The binder covered a mostly helical surface of a flowering-plant DNA/RNA-binding protein with an Alba-like domain, and extended onto the neighbouring strands. Hydrophobic side chains on this surface lay among serine, threonine, asparagine and glutamate residues. All structures and binding effects described here came from computation rather than measurement.

Target sequence: MSGDKAVVQAGGDAQQQKPGAGNRIQVSSSKKPLFFYVNLAKRYMQQHGDVELSALGLAISTVVTIAEILKNNDFAVEKKIRTSTVEISDEMRGRSIQKAKIEILLGKTDKFDELMAASAGEATAGDSEEQS

Starting 94-residue minibinder: GSSSAAANIAFLENEFGGEDPGAGNAALLIYSYLGGKVDMRALFKNPEAAAKFRELVRIFPSADFAKMSPDEIRAFRKKFRKLVKKFKEKYVDQ

This is the structural model for those sequences.
Amino acid sequence: MSGDKAVVQAGGDAQQQKPGAGNRIQVSSSKKPLFFYVNLAKRYMQQHGDVELSALGLAISTVVTIAEILKNNDFAVEKKIRTSTVEISDEMRGRSIQKAKIEILLGKTDKFDELMAASAGEATAGDSEEQS
Amino acid sequence: GSSSAAANIAFLENEFGGEDPGAGNAALLIYSYLGGKVDMRALFKNPEAAAKFRELVRIFPSADFAKMSPDEIRAFRKKFRKLVKKFKEKYVDQ
Repeated sequence: MSGDKAVVQAGGDAQQQKPGAGNRIQVSSSKKPLFFYVNLAKRYMQQHGDVELSALGLAISTVVTIAEILKNNDFAVEKKIRTSTVEISDEMRGRSIQKAKIEILLGKTDKFDELMAASAGEATAGDSEEQS
Repeated sequence: GSSSAAANIAFLENEFGGEDPGAGNAALLIYSYLGGKVDMRALFKNPEAAAKFRELVRIFPSADFAKMSPDEIRAFRKKFRKLVKKFKEKYVDQ
């Protein structure tokens, strides 16, 4: 199964993510700092255990980068990477446009809570560390 | 975690963030691969290290992730990480 269920919403708001509807982040803005998304992903993992990052087209590289930073810093494991091609209706041209899509599911590592405690203590010299 | 990580991230965002958005992303990924505790301002005082770092930044945005399978994305990240590891061994760890 290719995981195409995420693309079945193309008829509505294909680029739009329901805020607060779960643990999914749609990366579609190139103006936000990278660490805005990194920190948002950390918060979602803290709240939900997992986070799913998604993007279309040129934003795919941003999702790959966010996931790799979180993996390299030991916050996350990649549970799944899924790529697909989605069709988006182009009413101006009267035809479908195909765009690449990525979805990356990240889960917490066993060090996640310790690392989050260290991050929260950056302004206070890290005295709030927690044991995992 | 420390405030020095925030200072290094800000330095790299200032150095690369006004260019191609991919350059800023690549710079922050390289910083992460270096271990996230490297004094980037001090590193950039070495002209050879700075030039090589900029070369690495250009390599990452050249990847066409939109045309890659998951395995190809994993392979590119593995190769890129190895290039950064060589950079680290030469300019950071030595």

In the starting model, binder Ile9 and Leu28 rested against target Phe35, while binder helix 2 continued past target Glu68 and Asn72. Binder helix 5 covered target Val64, Ile81 and Thr83. Each round mutated the working design, meaning the best binder so far, and was judged against it.

## Round 1

Relative to the starting design, Glu13Leu made the predicted interaction with the target much weaker. Glu13, in binder helix 1, had only grazed target Pro33, and the variant could not be placed reliably. So slight a contact did not explain the loss.

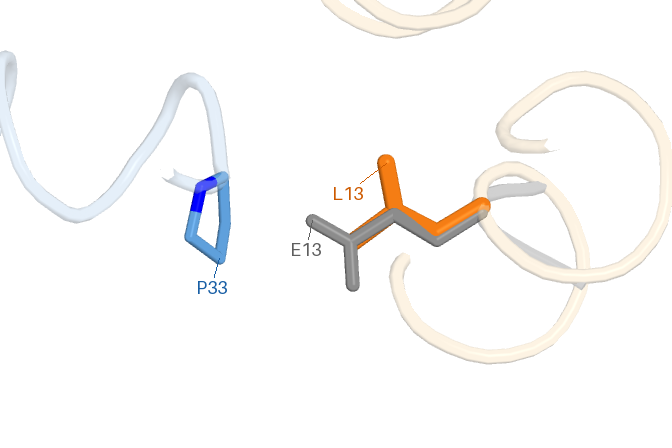
Glu13Leu overlaid on the earlier pose near target Pro33, with the old side chain gray, the new one orange and the target residue blue. Only one of the repeated predictions is pictured each time, with dashes for its possible hydrogen bonds; only those that persist from model to model count as bonds in the text.

## Round 2

Upon Tyr33Phe, the complex was predicted to form less readily. In binder helix 2, tyrosine had hydrogen-bonded to target Glu68 and packed against Glu68 and Asn72. Phenylalanine kept only the Asn72 contact. Although binder Ile73 gained contact with target Ile81, this apparently did not compensate for the missing hydroxyl.

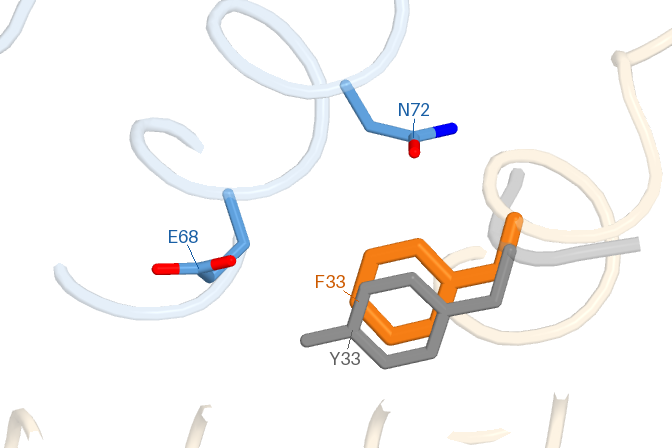
Tyr33Phe with target Glu68 and Asn72.

## Round 3

Following Ser32Ile, modelled binding was sharply reduced. The helix 2 serine had hydrogen-bonded to target Asn72 and Asn73, whereas isoleucine merely pressed against Ile69 and Asn72. The binder shifted, losing contacts with target Leu34, Phe35 and Val64. A branched, nonpolar residue probably fitted this polar site poorly.

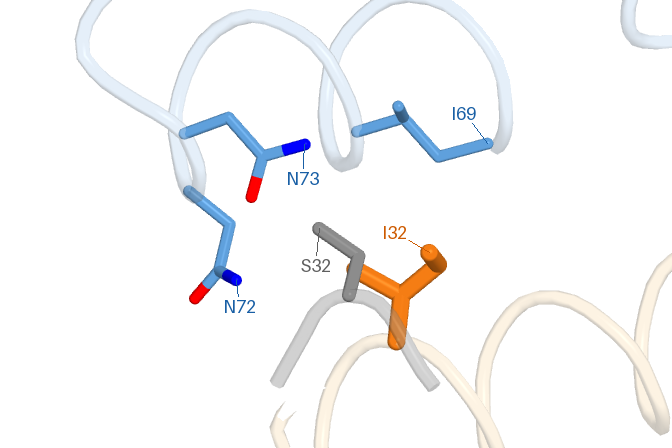
Ser32Ile with target Ile69, Asn72 and Asn73.

## Round 4

With Ser2Asp, Leu29Ala and Arg74Lys, predicted affinity was greatly diminished versus the working design. Binder Leu29, in helix 2, had packed against target Glu68, but alanine only brushed Thr65 and Ile69. Binder position 2 stayed off the interface, and Lys74 preserved the contact with target Ile81. Lost leucine packing was a plausible cause, though no mutation was isolated.

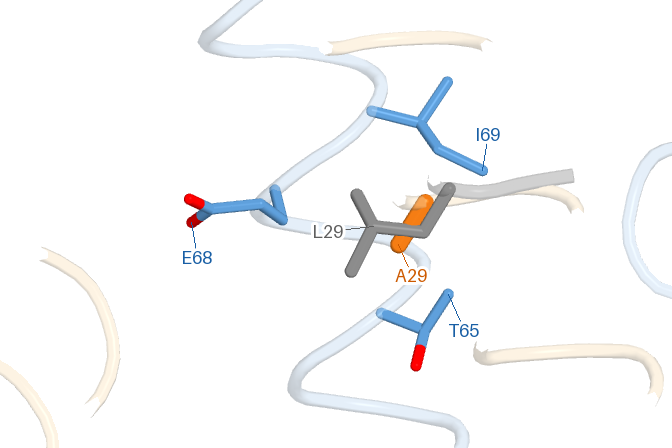
Leu29Ala with target Thr65, Glu68 and Ile69.

## Round 5

The variant carrying Gly22Asp, Arg41Glu and Ile73Leu was predicted to be a far worse binder than the working design, and no dependable binding arrangement emerged. Binder Ile73, in helix 5, had rested on target Val64, while Gly22 and Arg41, in helices 2 and 3, had made no lasting contact. Their separate effects could not be resolved.

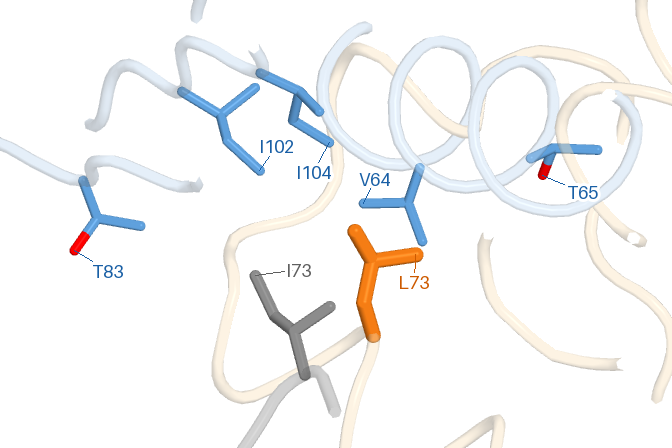
Ile73Leu overlaid on the earlier pose, with target Val64, Thr65, Thr83, Ile102 and Ile104.

## Round 6

When the binder underwent Ser32Phe, Phe65Val and Arg77Asn, its complex was expected to form much less readily. All three original residues had engaged the target: Ser32 through hydrogen bonds, loop residue Phe65 against target Ser61 and Val64, and Arg77 through salt bridges to target Glu68 and Glu78. The variant's placement was uncertain, although bulk at binder position 32 may have hurt, as in round 3.

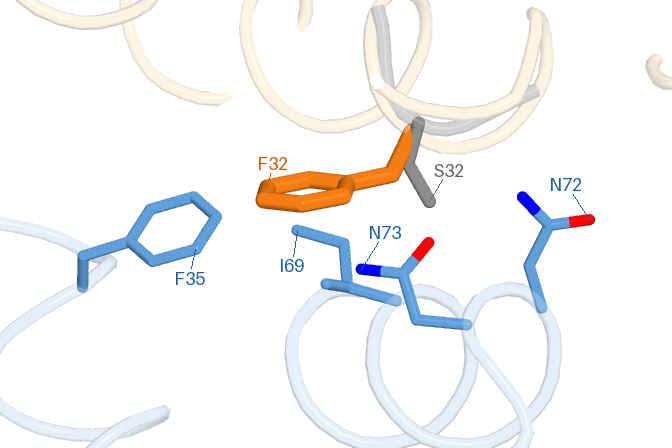
Ser32Phe overlaid on the earlier pose, with target Phe35, Ile69, Asn72 and Asn73.

## Round 7

Relative to the working design, Arg74Pro made the computed interaction far weaker. The arginine's packing against target Ile81 disappeared and the binder moved. Proline lacks a backbone amide hydrogen and may have distorted binder helix 5.

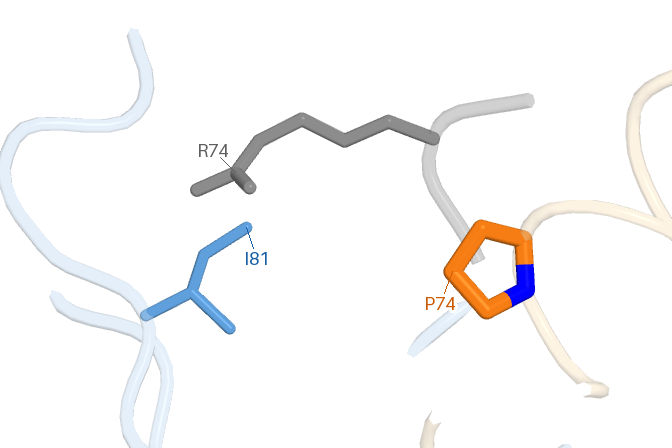
Arg74Pro with target Ile81.

## Round 8

Upon Ser2Thr, Leu29Ala and Ser69Thr, the modelled complex formed much less readily, and its geometry was unreliable. Of the two binder loop serines, Ser2 had made no persistent contact and Ser69 had skimmed target Thr83. Removing the leucine that lay against target Glu68 was again a likely, but unproven, contributor.

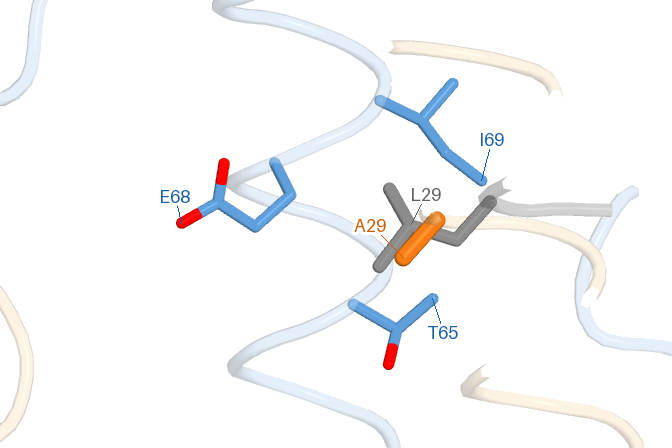
Leu29Ala with target Thr65, Glu68 and Ile69.

## Round 9

Following Gly1Leu, Ile9Val and Pro70Asn, predicted binding was strongly reduced. The shorter valine in helix 1 lost contact with target Phe35, and binder position 1 remained uninvolved. In helix 5, binder Asn70 kept packing against target Ile81 and hydrogen-bonded to its backbone, but gave up Thr83. Binder Ile73 also traded target Val64 for Ile81. The new bond apparently could not offset the lost packing.

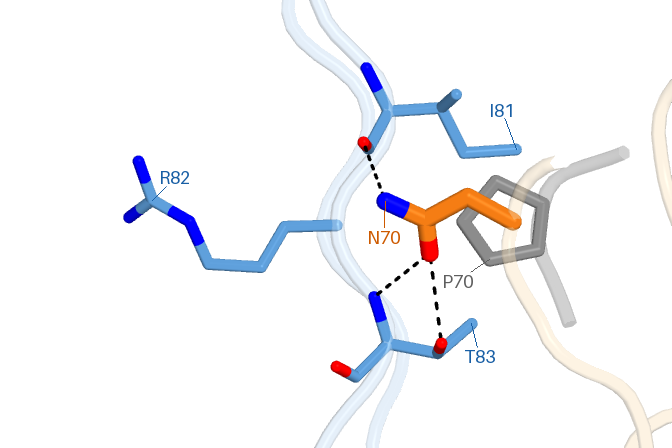
Pro70Asn with target Ile81, Arg82 and Thr83.

## Round 10

With Glu13Phe, computed affinity fell far below that of the working design. Phenylalanine found no stable contact to replace the glancing one with target Pro33, and binder Tyr33 stopped packing against target Glu68. Both hydrophobic replacements of binder Glu13 had now fared badly, suggesting an indirect role for its charge or polarity.

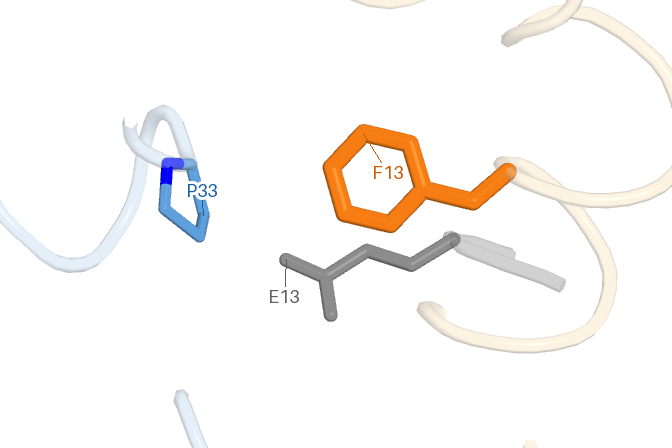
Glu13Phe with target Pro33.

## Round 11

The Pro61Ala variant was predicted to be a better binder and replaced the starting sequence as the working design. Neither residue made sustained contact with the target, so direct contacts did not explain the gain. Alanine favors helices and may have suited binder helix 4 better.

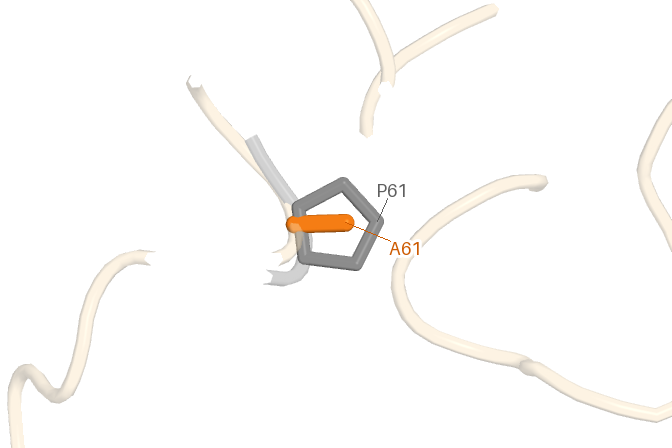
Pro61Ala, with no target residue near enough to be drawn.

## Round 12

When the binder underwent Pro70Ala, its complex was expected to form less readily. Proline, at the beginning of helix 5, had covered both Ile81 and Thr83 on a target strand, whereas alanine retained only Ile81. Here the ring probably supplied useful packing.

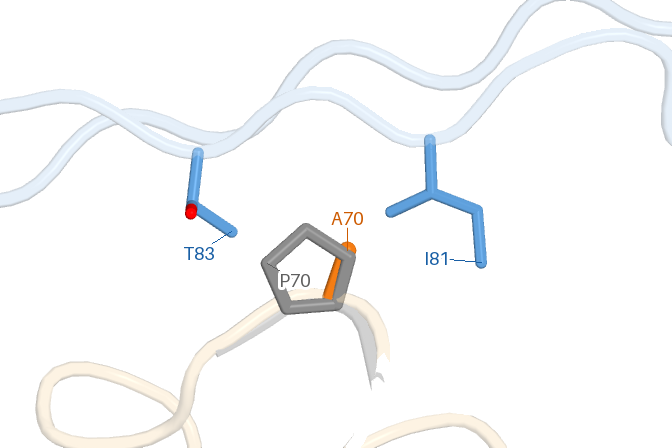
Pro70Ala with target Ile81 and Thr83.

## Round 13

Relative to the working design, Asn25Thr, Tyr33Phe and Ile73Leu made the predicted interaction much weaker, leaving no trustworthy model of the complex. Binder Asn25 and Tyr33 had hydrogen-bonded to target Thr62 and Glu68, respectively, and binder Ile73 had contacted target Val64. Tyr33Phe alone had cost less in round 2, so the other mutations may have added to the loss.

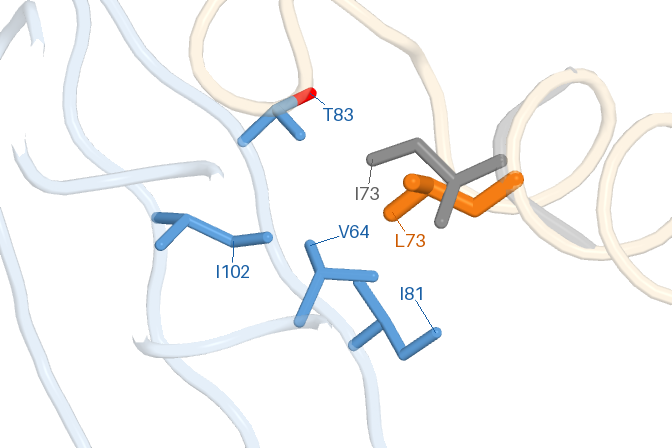
Ile73Leu overlaid on the earlier pose, with target Val64, Ile81, Thr83 and Ile102.

## Round 14

Upon Lys79Glu, the complex was computed to form far less readily. The binder changed position, although neither side chain at this helix 5 site consistently touched the target. The contacts offered no explanation, but the charge reversal may have acted within the binder or at a distance.

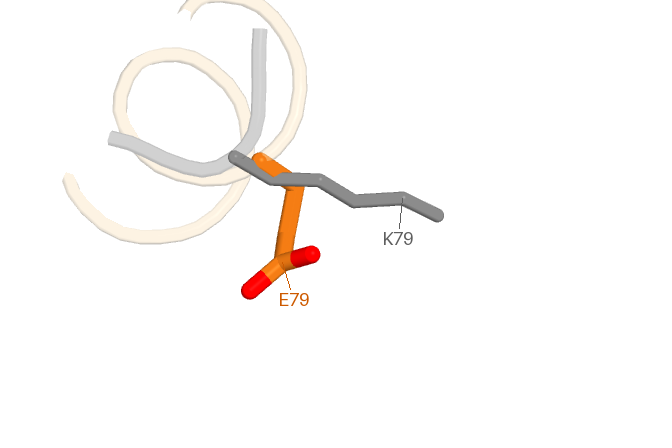
Lys79Glu, with no target residue near enough to be drawn.

## Round 15

Following Phe60Arg, modelled binding was greatly reduced. The helix 4 phenylalanine had hardly reached target Thr65, whereas arginine hydrogen-bonded to both Ser61 and Thr65, and the binder shifted. The added positive charge may have been poorly accommodated at an interface that already held binder Arg74, Arg77 and Arg81.

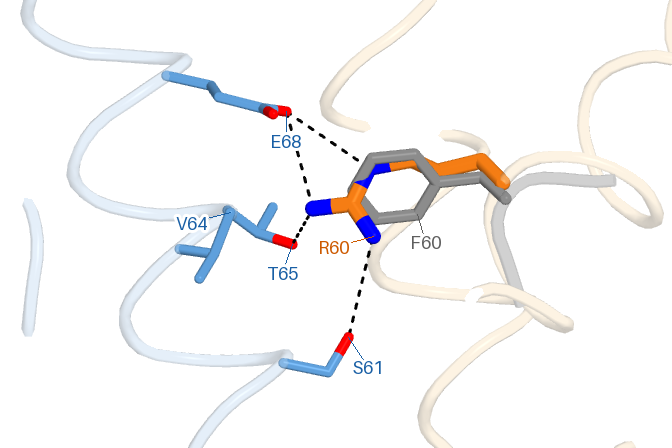
Phe60Arg with target Ser61, Val64, Thr65 and Glu68.

## Round 16

With Gly1Glu, Leu29Ala and Pro70Gly, predicted affinity was severely diminished. Binder position 1 still had no partner, while positions 29 and 70 exchanged their packing against target Glu68, Ile81 and Thr83 for faint contacts. Binder Ser32 gained contact with target Ile69 but lost its backbone hydrogen bond to Asn72, and binder Tyr33 lost its bond to target Glu68. Trimming two packing residues probably unsettled these polar contacts.

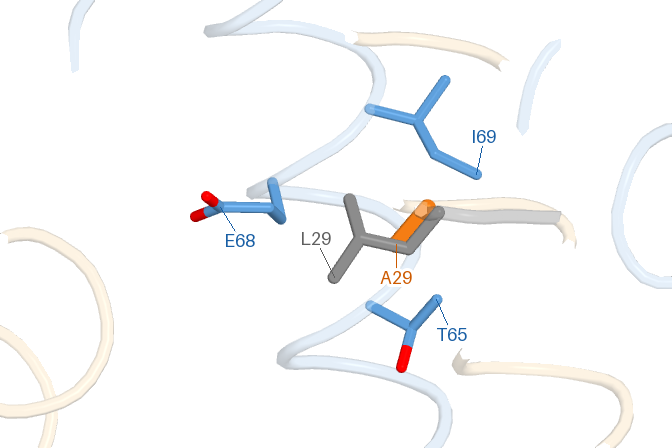
Leu29Ala with target Thr65, Glu68 and Ile69.

## Round 17

The Tyr33His variant was predicted to be about as good a binder as the working design and was not carried forward. Histidine still packed against target Asn72 and hydrogen-bonded to it instead of Glu68, while binder Ser32 lost its backbone bond to that asparagine. Together with round 2, this suggested that position 33 benefited from a ring able to form hydrogen bonds.

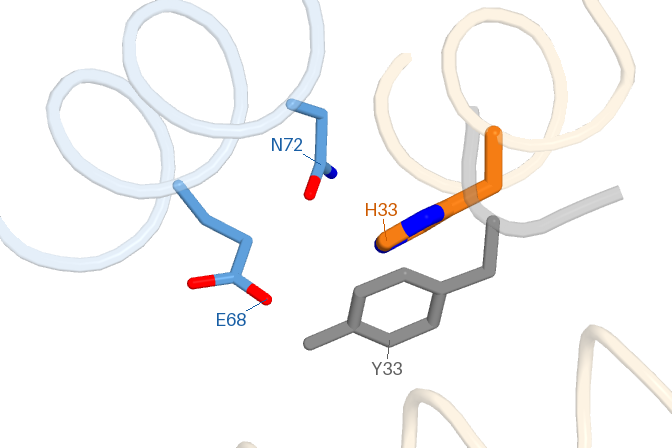
Tyr33His with target Glu68 and Asn72.

## Round 18

When the binder underwent Leu29Phe, Tyr33Phe and Met68Tyr, its complex was expected to form far less readily. Binder Phe29 still lay against target Glu68, but Phe33 could not hydrogen-bond to it, and binder loop position 68 continued to graze target Thr83. Binder Ser32 lost a hydrogen bond to target Asn72. New contacts from binder Asn25 and Ser32 to target Ser61 and Ile69, respectively, seemingly did not compensate.

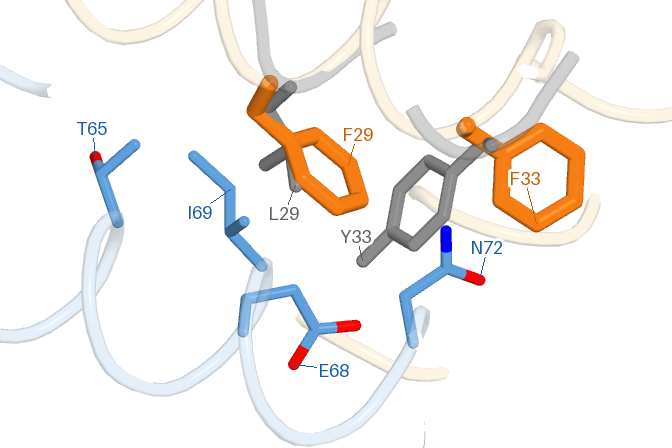
Leu29Phe and Tyr33Phe with target Thr65, Glu68, Ile69 and Asn72.

## Round 19

Relative to the working design, Phe60Arg, Arg74His and Arg77Gln made the predicted interaction stronger, and all three were kept. Binder Arg60 hydrogen-bonded to target Thr65, and His74 replaced packing against target Ile81 with a hydrogen bond to Glu78. Binder Gln77 retained packing against target Val64 and Glu68, giving up salt bridges to Glu68 and Glu78 but also removing a positive charge near target Lys71.

Phe60Arg alone had been strongly unfavorable, so removing two other arginines may have eased its accommodation. Alternatively, the helix 5 mutations may simply have outweighed its cost.

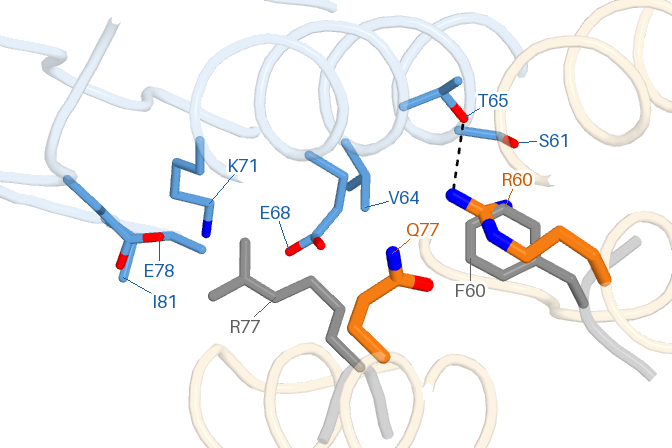
Arg77Gln and Phe60Arg with target Ser61, Val64, Thr65, Glu68, Lys71, Glu78 and Ile81.

## Final design and target preferences

The best design overall carried Phe60Arg, Pro61Ala, Arg74His and Arg77Gln. It was predicted to bind far better than the starting design, with a confidently modelled interface.

Final sequence: GSSSAAANIAFLENEFGGEDPGAGNAALLIYSYLGGKVDMRALFKNPEAAAKFRELVRIRASADFAKMSPDEIHAFQKKFRKLVKKFKEKYVDQ

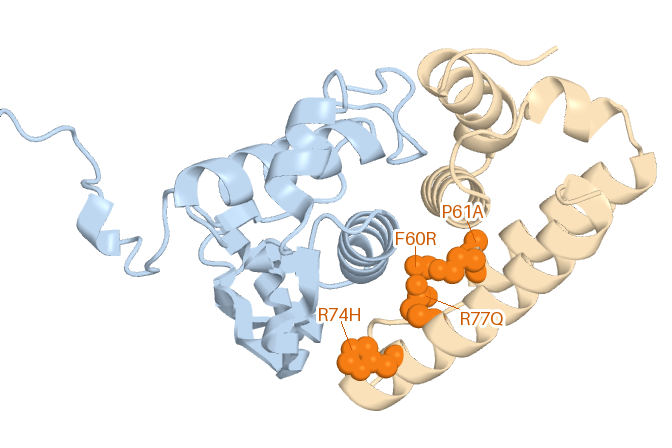
The final complex, with the target pale blue, the binder pale orange and side chains that differ from the start as orange spheres.

The predictions favored nonpolar packing from binder Ile9 and Leu28 around target Phe35, binder Leu29 against target Glu68, binder Phe65 and Ile73 on target Val64, and binder Pro70 across target Ile81 and Thr83. Of these binder residues, only Pro70 was mutated alone. Near target Glu68, Asn72 and Asn73, the models preferred a small polar serine at binder position 32 and tyrosine or histidine at 33. They also favored binder Arg60, His74 and Gln77 as a set, alongside Ala61, with binder Arg81 retaining its salt bridge to target Glu68.

The predictions disfavored hydrophobic replacements at binder positions 13 and 32, phenylalanine at 33, alanine at 70, proline at 74, glutamate at 79 and arginine introduced alone at 60. Every combination that shortened binder Ile9 or Leu29 was also predicted to bind much more weakly.